The target was a glutaredoxin from Rhodobacterales.

Target sequence: MRKIFSQKNLHPNISKQVLEYHKEVINEVEEAIEENQIVIVGMRWNDAVWQAKRNFRKAGKKFKYLEYGSYTNGWRKRLALKMWSGWPTFPMIFIDQKLIGGNSDLRKLLKSDKL

Starting minibinder sequence: SPMVKKLISKLYEDAKQMASLVDPEKGKKLLKELNKMISDAKEKVKEIDDEEDKEQYIHKVGKQQIKTHLDYLKN

Backbone model:
């Protein structure tokens, strides 16, 4: 099983840079997760993101959508989000303050009726 | 529609960025083409009744702009 590199093992010279990298984006997502049962973090013109929003709408579920750029912009903010969550793709879907994965994981939950 | 206005604004924003990433001469031609796609999309979306179908259509336009930008990068 792959381990996640612990922040306690960051050299002091770079720990602030790592922990502050786009913290405003991270804070925005954390606040959304606190305030909303369902949060979708995504990007423009992405099919899986569009489908995730559609899947919640069809299920009659209210959600908060946060968008961070497109293919031509915002890649650094999206990198910060991947580093923070450990999830390598978009969308990142949060239900009840838990990262459940992407659209394929959402489809599994909806199919099993565990929402 | 506030959703449509927001998405159209994003198409214009992305078109400017795409044009800025290629040669100035190619960028001018690309921006004209991308703006034409947006202008056409604005008229077409008026013919769509359902808000989700409007969103899907504009999503396809956004993907089409990316494809066009990639084609300019190859040439």

All structures and binding effects described here were computed rather than measured, so however reasonable they look, they remain predictions.

The first variant carried G62A in the binder's helix 3, where the glycine only grazed target W45. It was expected to bind about as well as the starting design, which remained the baseline. The added methyl group rested against W45, while contacts elsewhere were both gained and lost. There seemed to be room for a small side chain here, but little to gain from one.

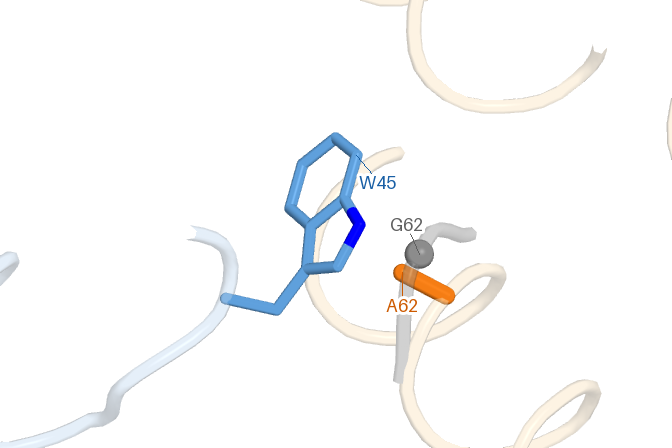
G62A beside target W45, with the old side chain in gray, the new one in orange and the target in blue. In every panel, a dashed line is a polar contact in that particular model; the description keeps to bonds found in a majority of the models.

D14Q/H59Q changed both contacting helices. In helix 1, D14 had formed a salt bridge with target R44 and hydrogen bonds to W45 and S70; in helix 3, H59 had lain against target W45, N46 and W50 and hydrogen-bonded to D47. The pair was expected to make a weaker binder. Both glutamines still reached W45, and Q59 bonded to the target backbone, but their links to R44, S70, D47 and W50 were gone. Losing either the charge or the ring could have been responsible.

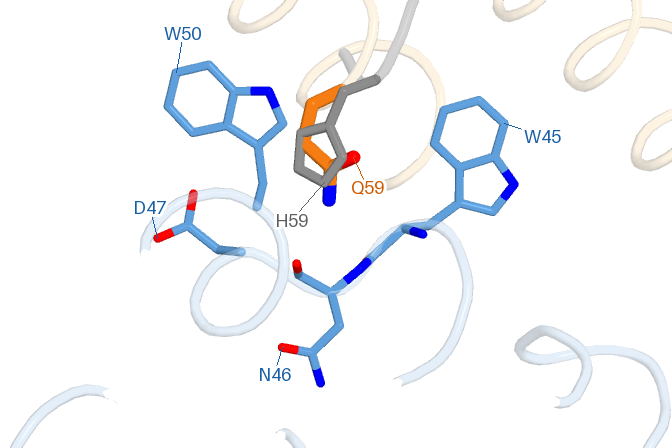
H59Q with target W45, N46, D47 and W50.

In L7V/K63Y, both original residues had touched target W45, L7 from helix 1 and K63 from helix 3, and K63 had also paired with target D47. This variant was expected to be a far weaker binder. It could not be placed reliably on the target, so there were no new contacts to interpret. A shorter side chain at 7 and the missing positive charge at 63 were both plausible causes.

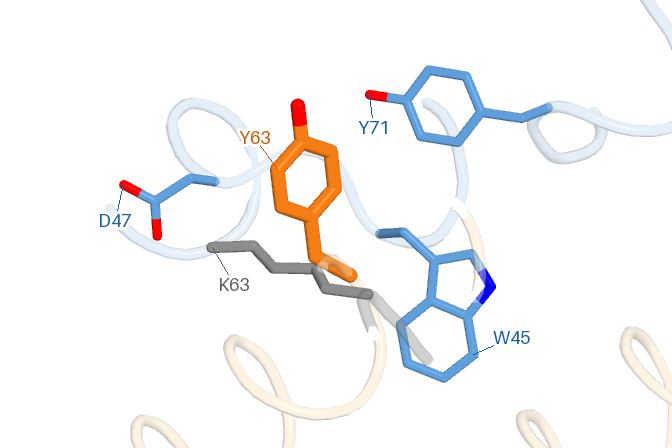
K63Y with target W45, D47 and Y71.

Q17M replaced a helix 1 glutamine that lay against T72 and N73 in a target loop. Expected binding was essentially unchanged. Methionine touched only T72, suggesting that a more hydrophobic side chain offered no advantage beside these polar residues.

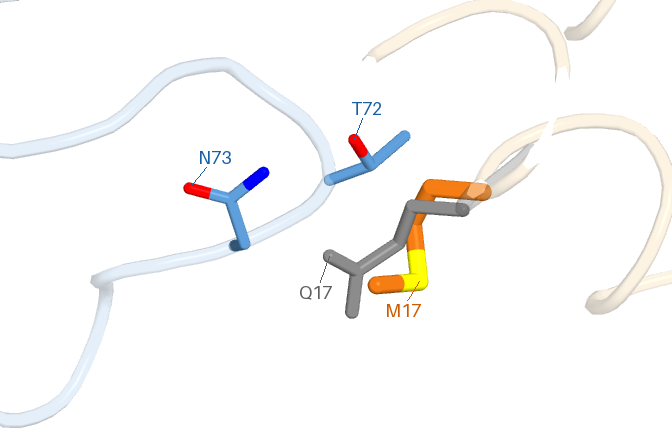
Q17M next to target T72 and N73.

K10P/H59N removed a helix 1 lysine that sat against the like-charged target R44, along with the histidine that contacted target W45, N46, D47 and W50. The expectation was a weaker binder than the baseline. P10 touched R44 and W45, while N59 kept the D47 hydrogen bond and bonded to the backbone of W45 and N46, but did not reach W50. Binder L7 also lost its contact with W45. Proline may have distorted the helix, although its effect could not be separated from that of losing the histidine ring.

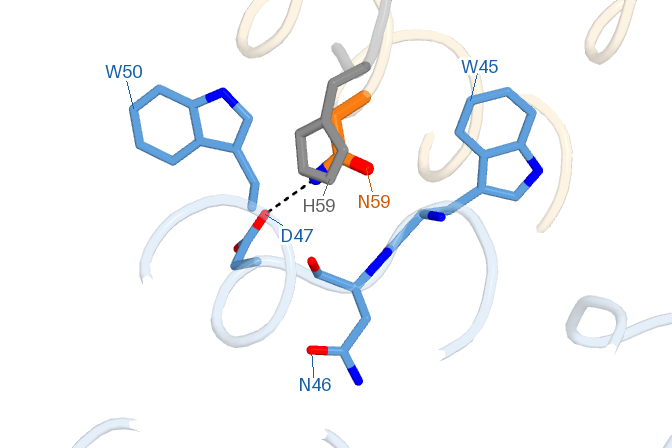
H59N among target W45, N46, D47 and W50.

H59Y, on its own, put a different ring in place of the one that touched target W45, N46 and W50 and bonded to D47. The variant was expected to be neither a stronger nor a weaker binder. Tyrosine gave up the D47 hydrogen bond but preserved the packing against the other residues. Despite some rearrangement elsewhere, this suggested that an aromatic ring could serve here without that bond.

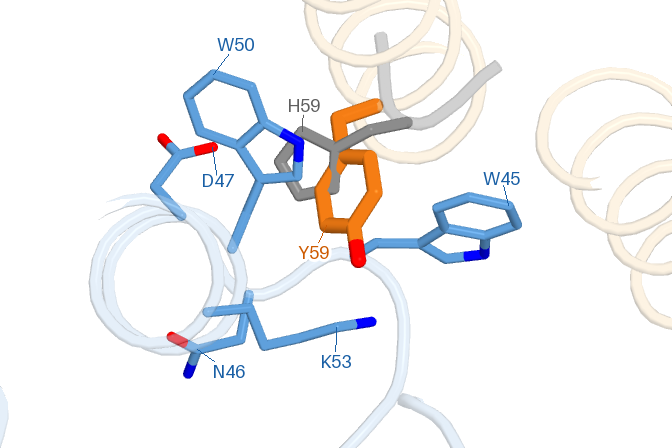
H59Y with target W45, N46, D47, W50 and K53.

K10D/I48M reversed the charge of the lysine beside target R44 and changed a binder loop residue that had no lasting target contact. The result was expected to be a stronger binder and became the baseline. D10 formed a salt bridge with R44 and lay against both R44 and W45, though it also came near the negative target E67. M48 made no lasting contact either. Replacing repulsion with attraction at R44 was the likeliest explanation, but neither substitution was tested alone.

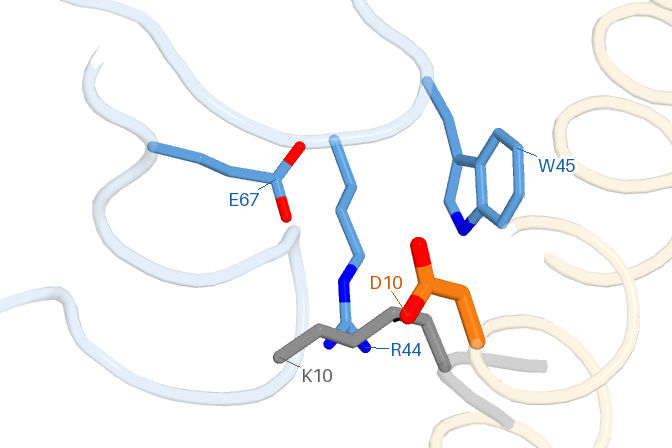
K10D near target R44, W45 and E67.

P2A/Q56M altered a proline at the start of helix 1, which had no stable target contact, and a helix 3 glutamine resting on target W50. Predicted binding stayed level with the baseline, and the pair was not adopted. A2 remained out of the interface, and M56 leaned on W50 as the glutamine had. The two side chains, similar in length, appeared interchangeable there.

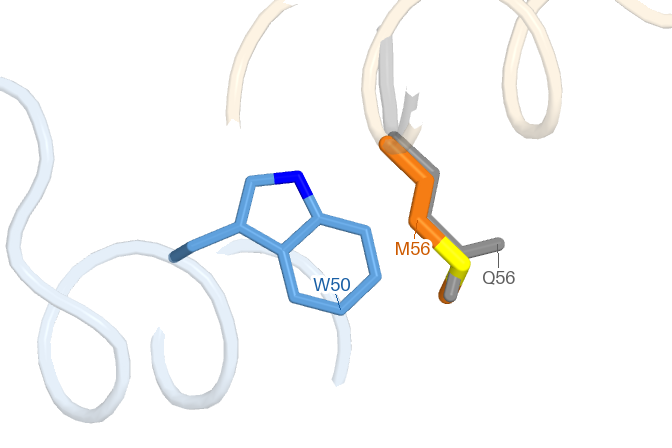
Q56M against target W50.

E13Y exchanged a helix 1 glutamate, salt-bridged to target R44, for an uncharged aromatic residue. A stronger binder was expected, and the substitution joined K10D/I48M in the baseline. Y13 only brushed R44 and target N73, while binder D14 gained a hydrogen bond to N73 and binder Q17 loosened against target T72. These contacts did not clearly explain the gain. With D10 and D14 nearby on the same helix, another acid may have been surplus.

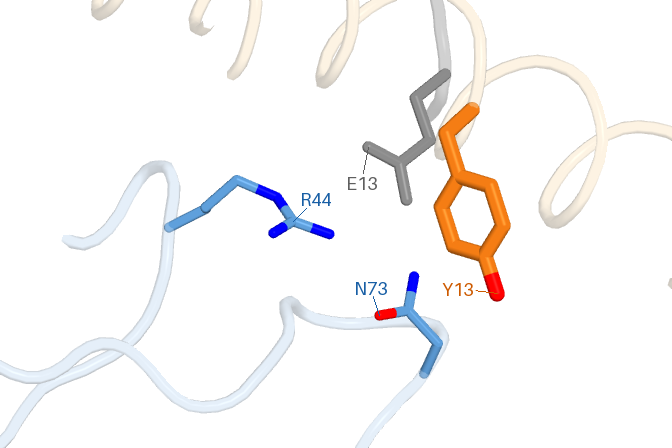
E13Y with target R44 and N73.

Q17D/Q56M changed the glutamine that now only skimmed target T72 and N73, together with the one on target W50. This combination was expected to be a stronger binder, and both substitutions were carried forward. D17 sat against T72 and N73 and hydrogen-bonded to both, while M56 kept the W50 contact. Because Q56M had made no difference alongside P2A on an earlier baseline, the gain plausibly came from a short hydrogen-bond acceptor suiting the loop, although Q17D was never isolated.

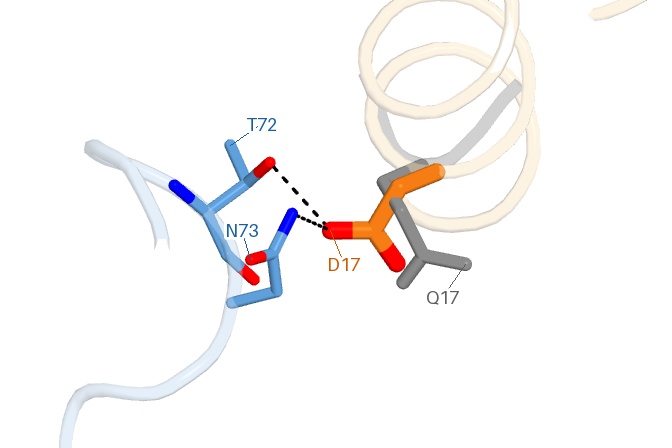
Q17D beside target T72 and N73.

D14E added one methylene to the aspartate that paired with target R44 and hydrogen-bonded to W45, S70 and N73. The variant was expected to be a much weaker binder. E14 kept the bonds to W45 and S70 and reached target T72 and the backbone of Y71 and T72, but lost R44 and N73. Binder D17 also lost its bond to N73, and binder K6 traded a salt bridge with target E67, present in this baseline, for a position near the like-charged R44. The longer side chain probably upset the spacing of the whole polar network, even with its charge conserved.

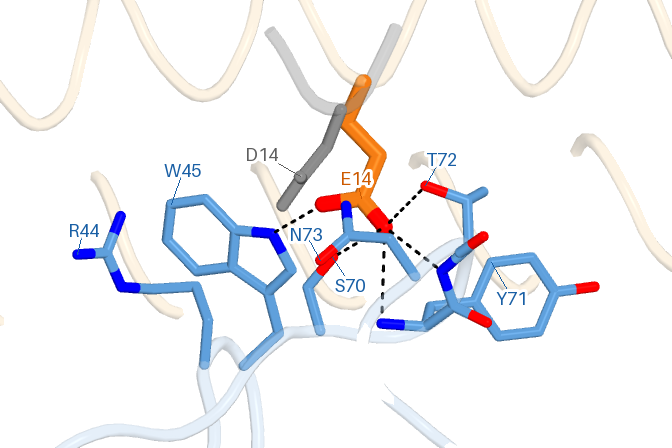
D14E with target R44, W45, S70, Y71, T72 and N73.

Y13M/K63Y replaced the tyrosine lightly touching target R44 and N73 and the lysine that lay along target W45 and formed a salt bridge with D47. Expected binding fell sharply. M13 held no consistent contact, Y63 scarcely reached W45, and binder D17 lost its hydrogen bond to target T72. Both variants containing K63Y had now fared very poorly, which pointed to the lysine's packing and charge, though each carried a second substitution.

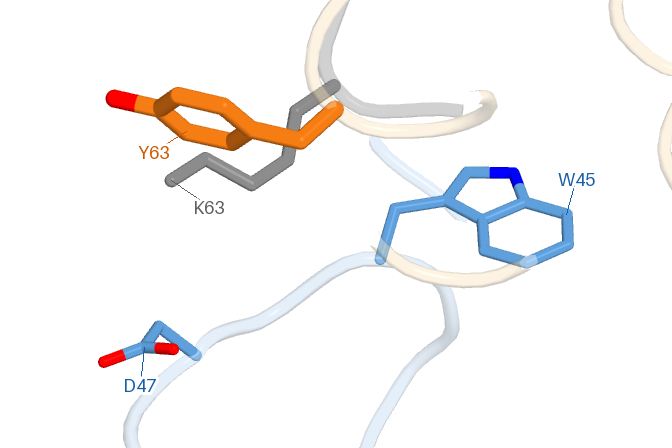
K63Y next to target W45 and D47.

M18T/H59T put threonine in place of a helix 1 methionine on target T72 and of the histidine contacting target W45, N46, D47 and W50. A far weaker binder was expected. T18 hardly met T72, T59 retained only W45, and binder K6, D14 and D17 each lost an interaction. Threonine is short and branched near the backbone, so it may have left gaps or destabilized the helices at either site.

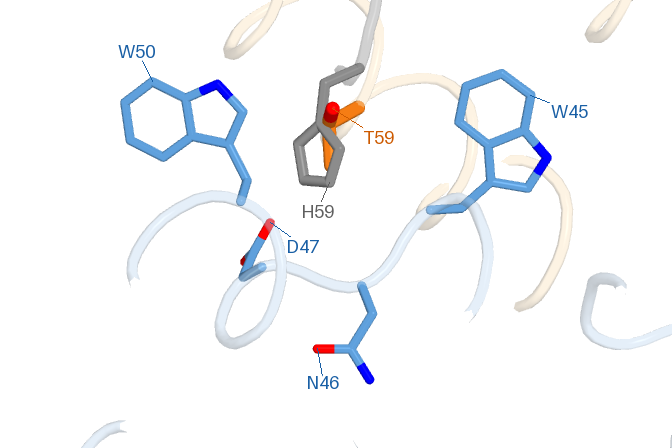
H59T with target W45, N46, D47 and W50.

L21N made a polar residue of the helix 1 leucine that rested on target T72. The variant was expected to be a comparable binder, and the baseline stood. N21 made only glancing contact with T72, so the leucine's packing probably contributed little.

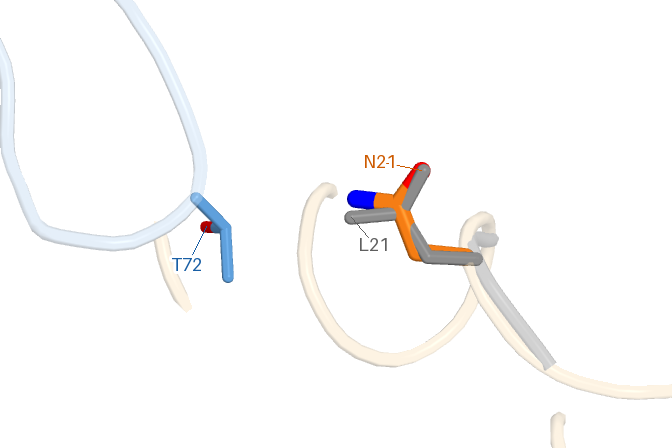
L21N beside target T72.

D10E/L11M changed neighbours in helix 1: D10, which in this baseline touched target R44 and W45 without its earlier salt bridge, and L11, which lay on W45. The pair was expected to give a much weaker binder. E10 formed a salt bridge with R44 but left W45 and stayed near target E67, while M11 still touched W45. Binder K6 lost its pairing with E67, and binder H69 gained contact with target Y71. A poorer fit around W45 was a possible cause, and the added salt bridge evidently did not compensate.

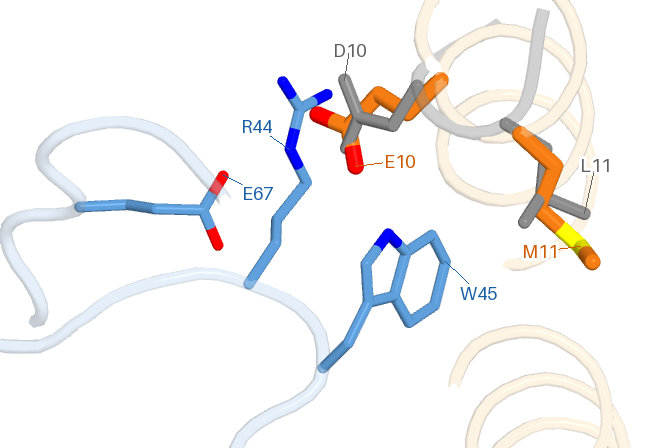
D10E/L11M with target R44, W45 and E67.

Y13F removed the hydroxyl from the tyrosine at the fringe of target R44 and N73. No appreciable change in binding was expected, and tyrosine was retained. Phenylalanine made the same faint contacts, implying that the hydroxyl was dispensable.

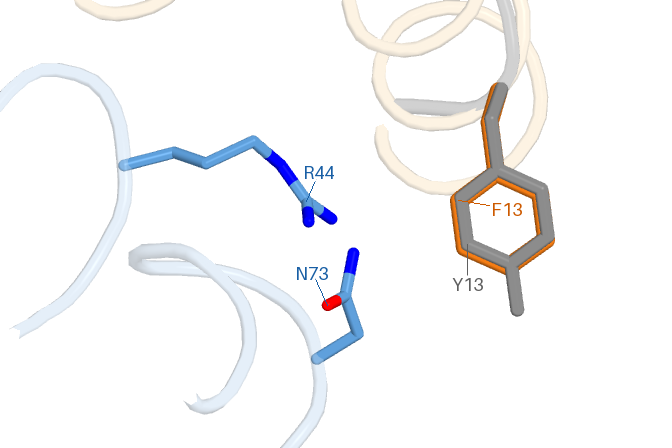
Y13F near target R44 and N73.

The best design overall carried K10D/E13Y/Q17D/I48M/Q56M. It was expected to be a far stronger binder than the starting design, and its interface was modelled with confidence.

Final sequence: SPMVKKLISDLYYDAKDMASLVDPEKGKKLLKELNKMISDAKEKVKEMDDEEDKEMYIHKVGKQQIKTHLDYLKN

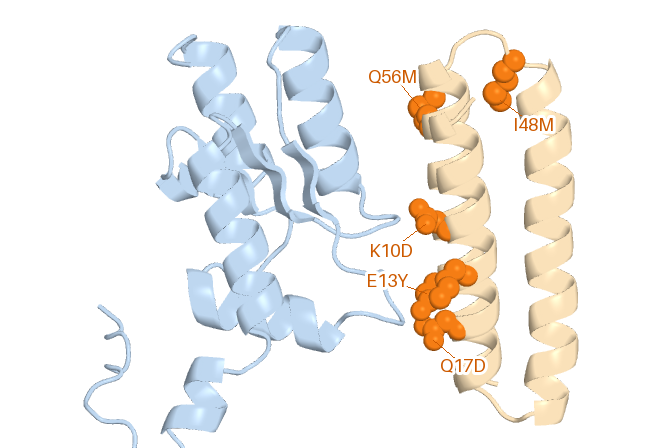
The final complex, with the target in pale blue, the binder in pale orange and the side chains that differ from the start as orange spheres.

Taken together, the predictions favored a binder that surrounded target W45 from two helices, using L7, D10 and L11 on helix 1 and I58, H59, K63 and I66 on helix 3. Along helix 1 they favored short acidic side chains: D10 beside target R44, D14 linking target R44, W45, S70 and N73, and D17 bonding to target T72 and N73. Position 13 did better with tyrosine than with glutamate, and phenylalanine served equally well. Along helix 3 they favored a ring at 59, histidine or tyrosine, spanning target W45 and W50, and a lysine at 63 facing target D47. Binder E52 and E55 paired with target R54 and R57, but were never varied.

Alanine at 62, methionine at 56 and asparagine at 21 were tolerated without a clear predicted benefit of their own. The firmest warning was against lengthening D14 to glutamate. On the less direct evidence of paired substitutions, the predictions also disfavored tyrosine at 63, non-aromatic residues at 59, proline at 10 and D10E/L11M. Near target R44 and W45, side-chain length appeared to matter alongside charge.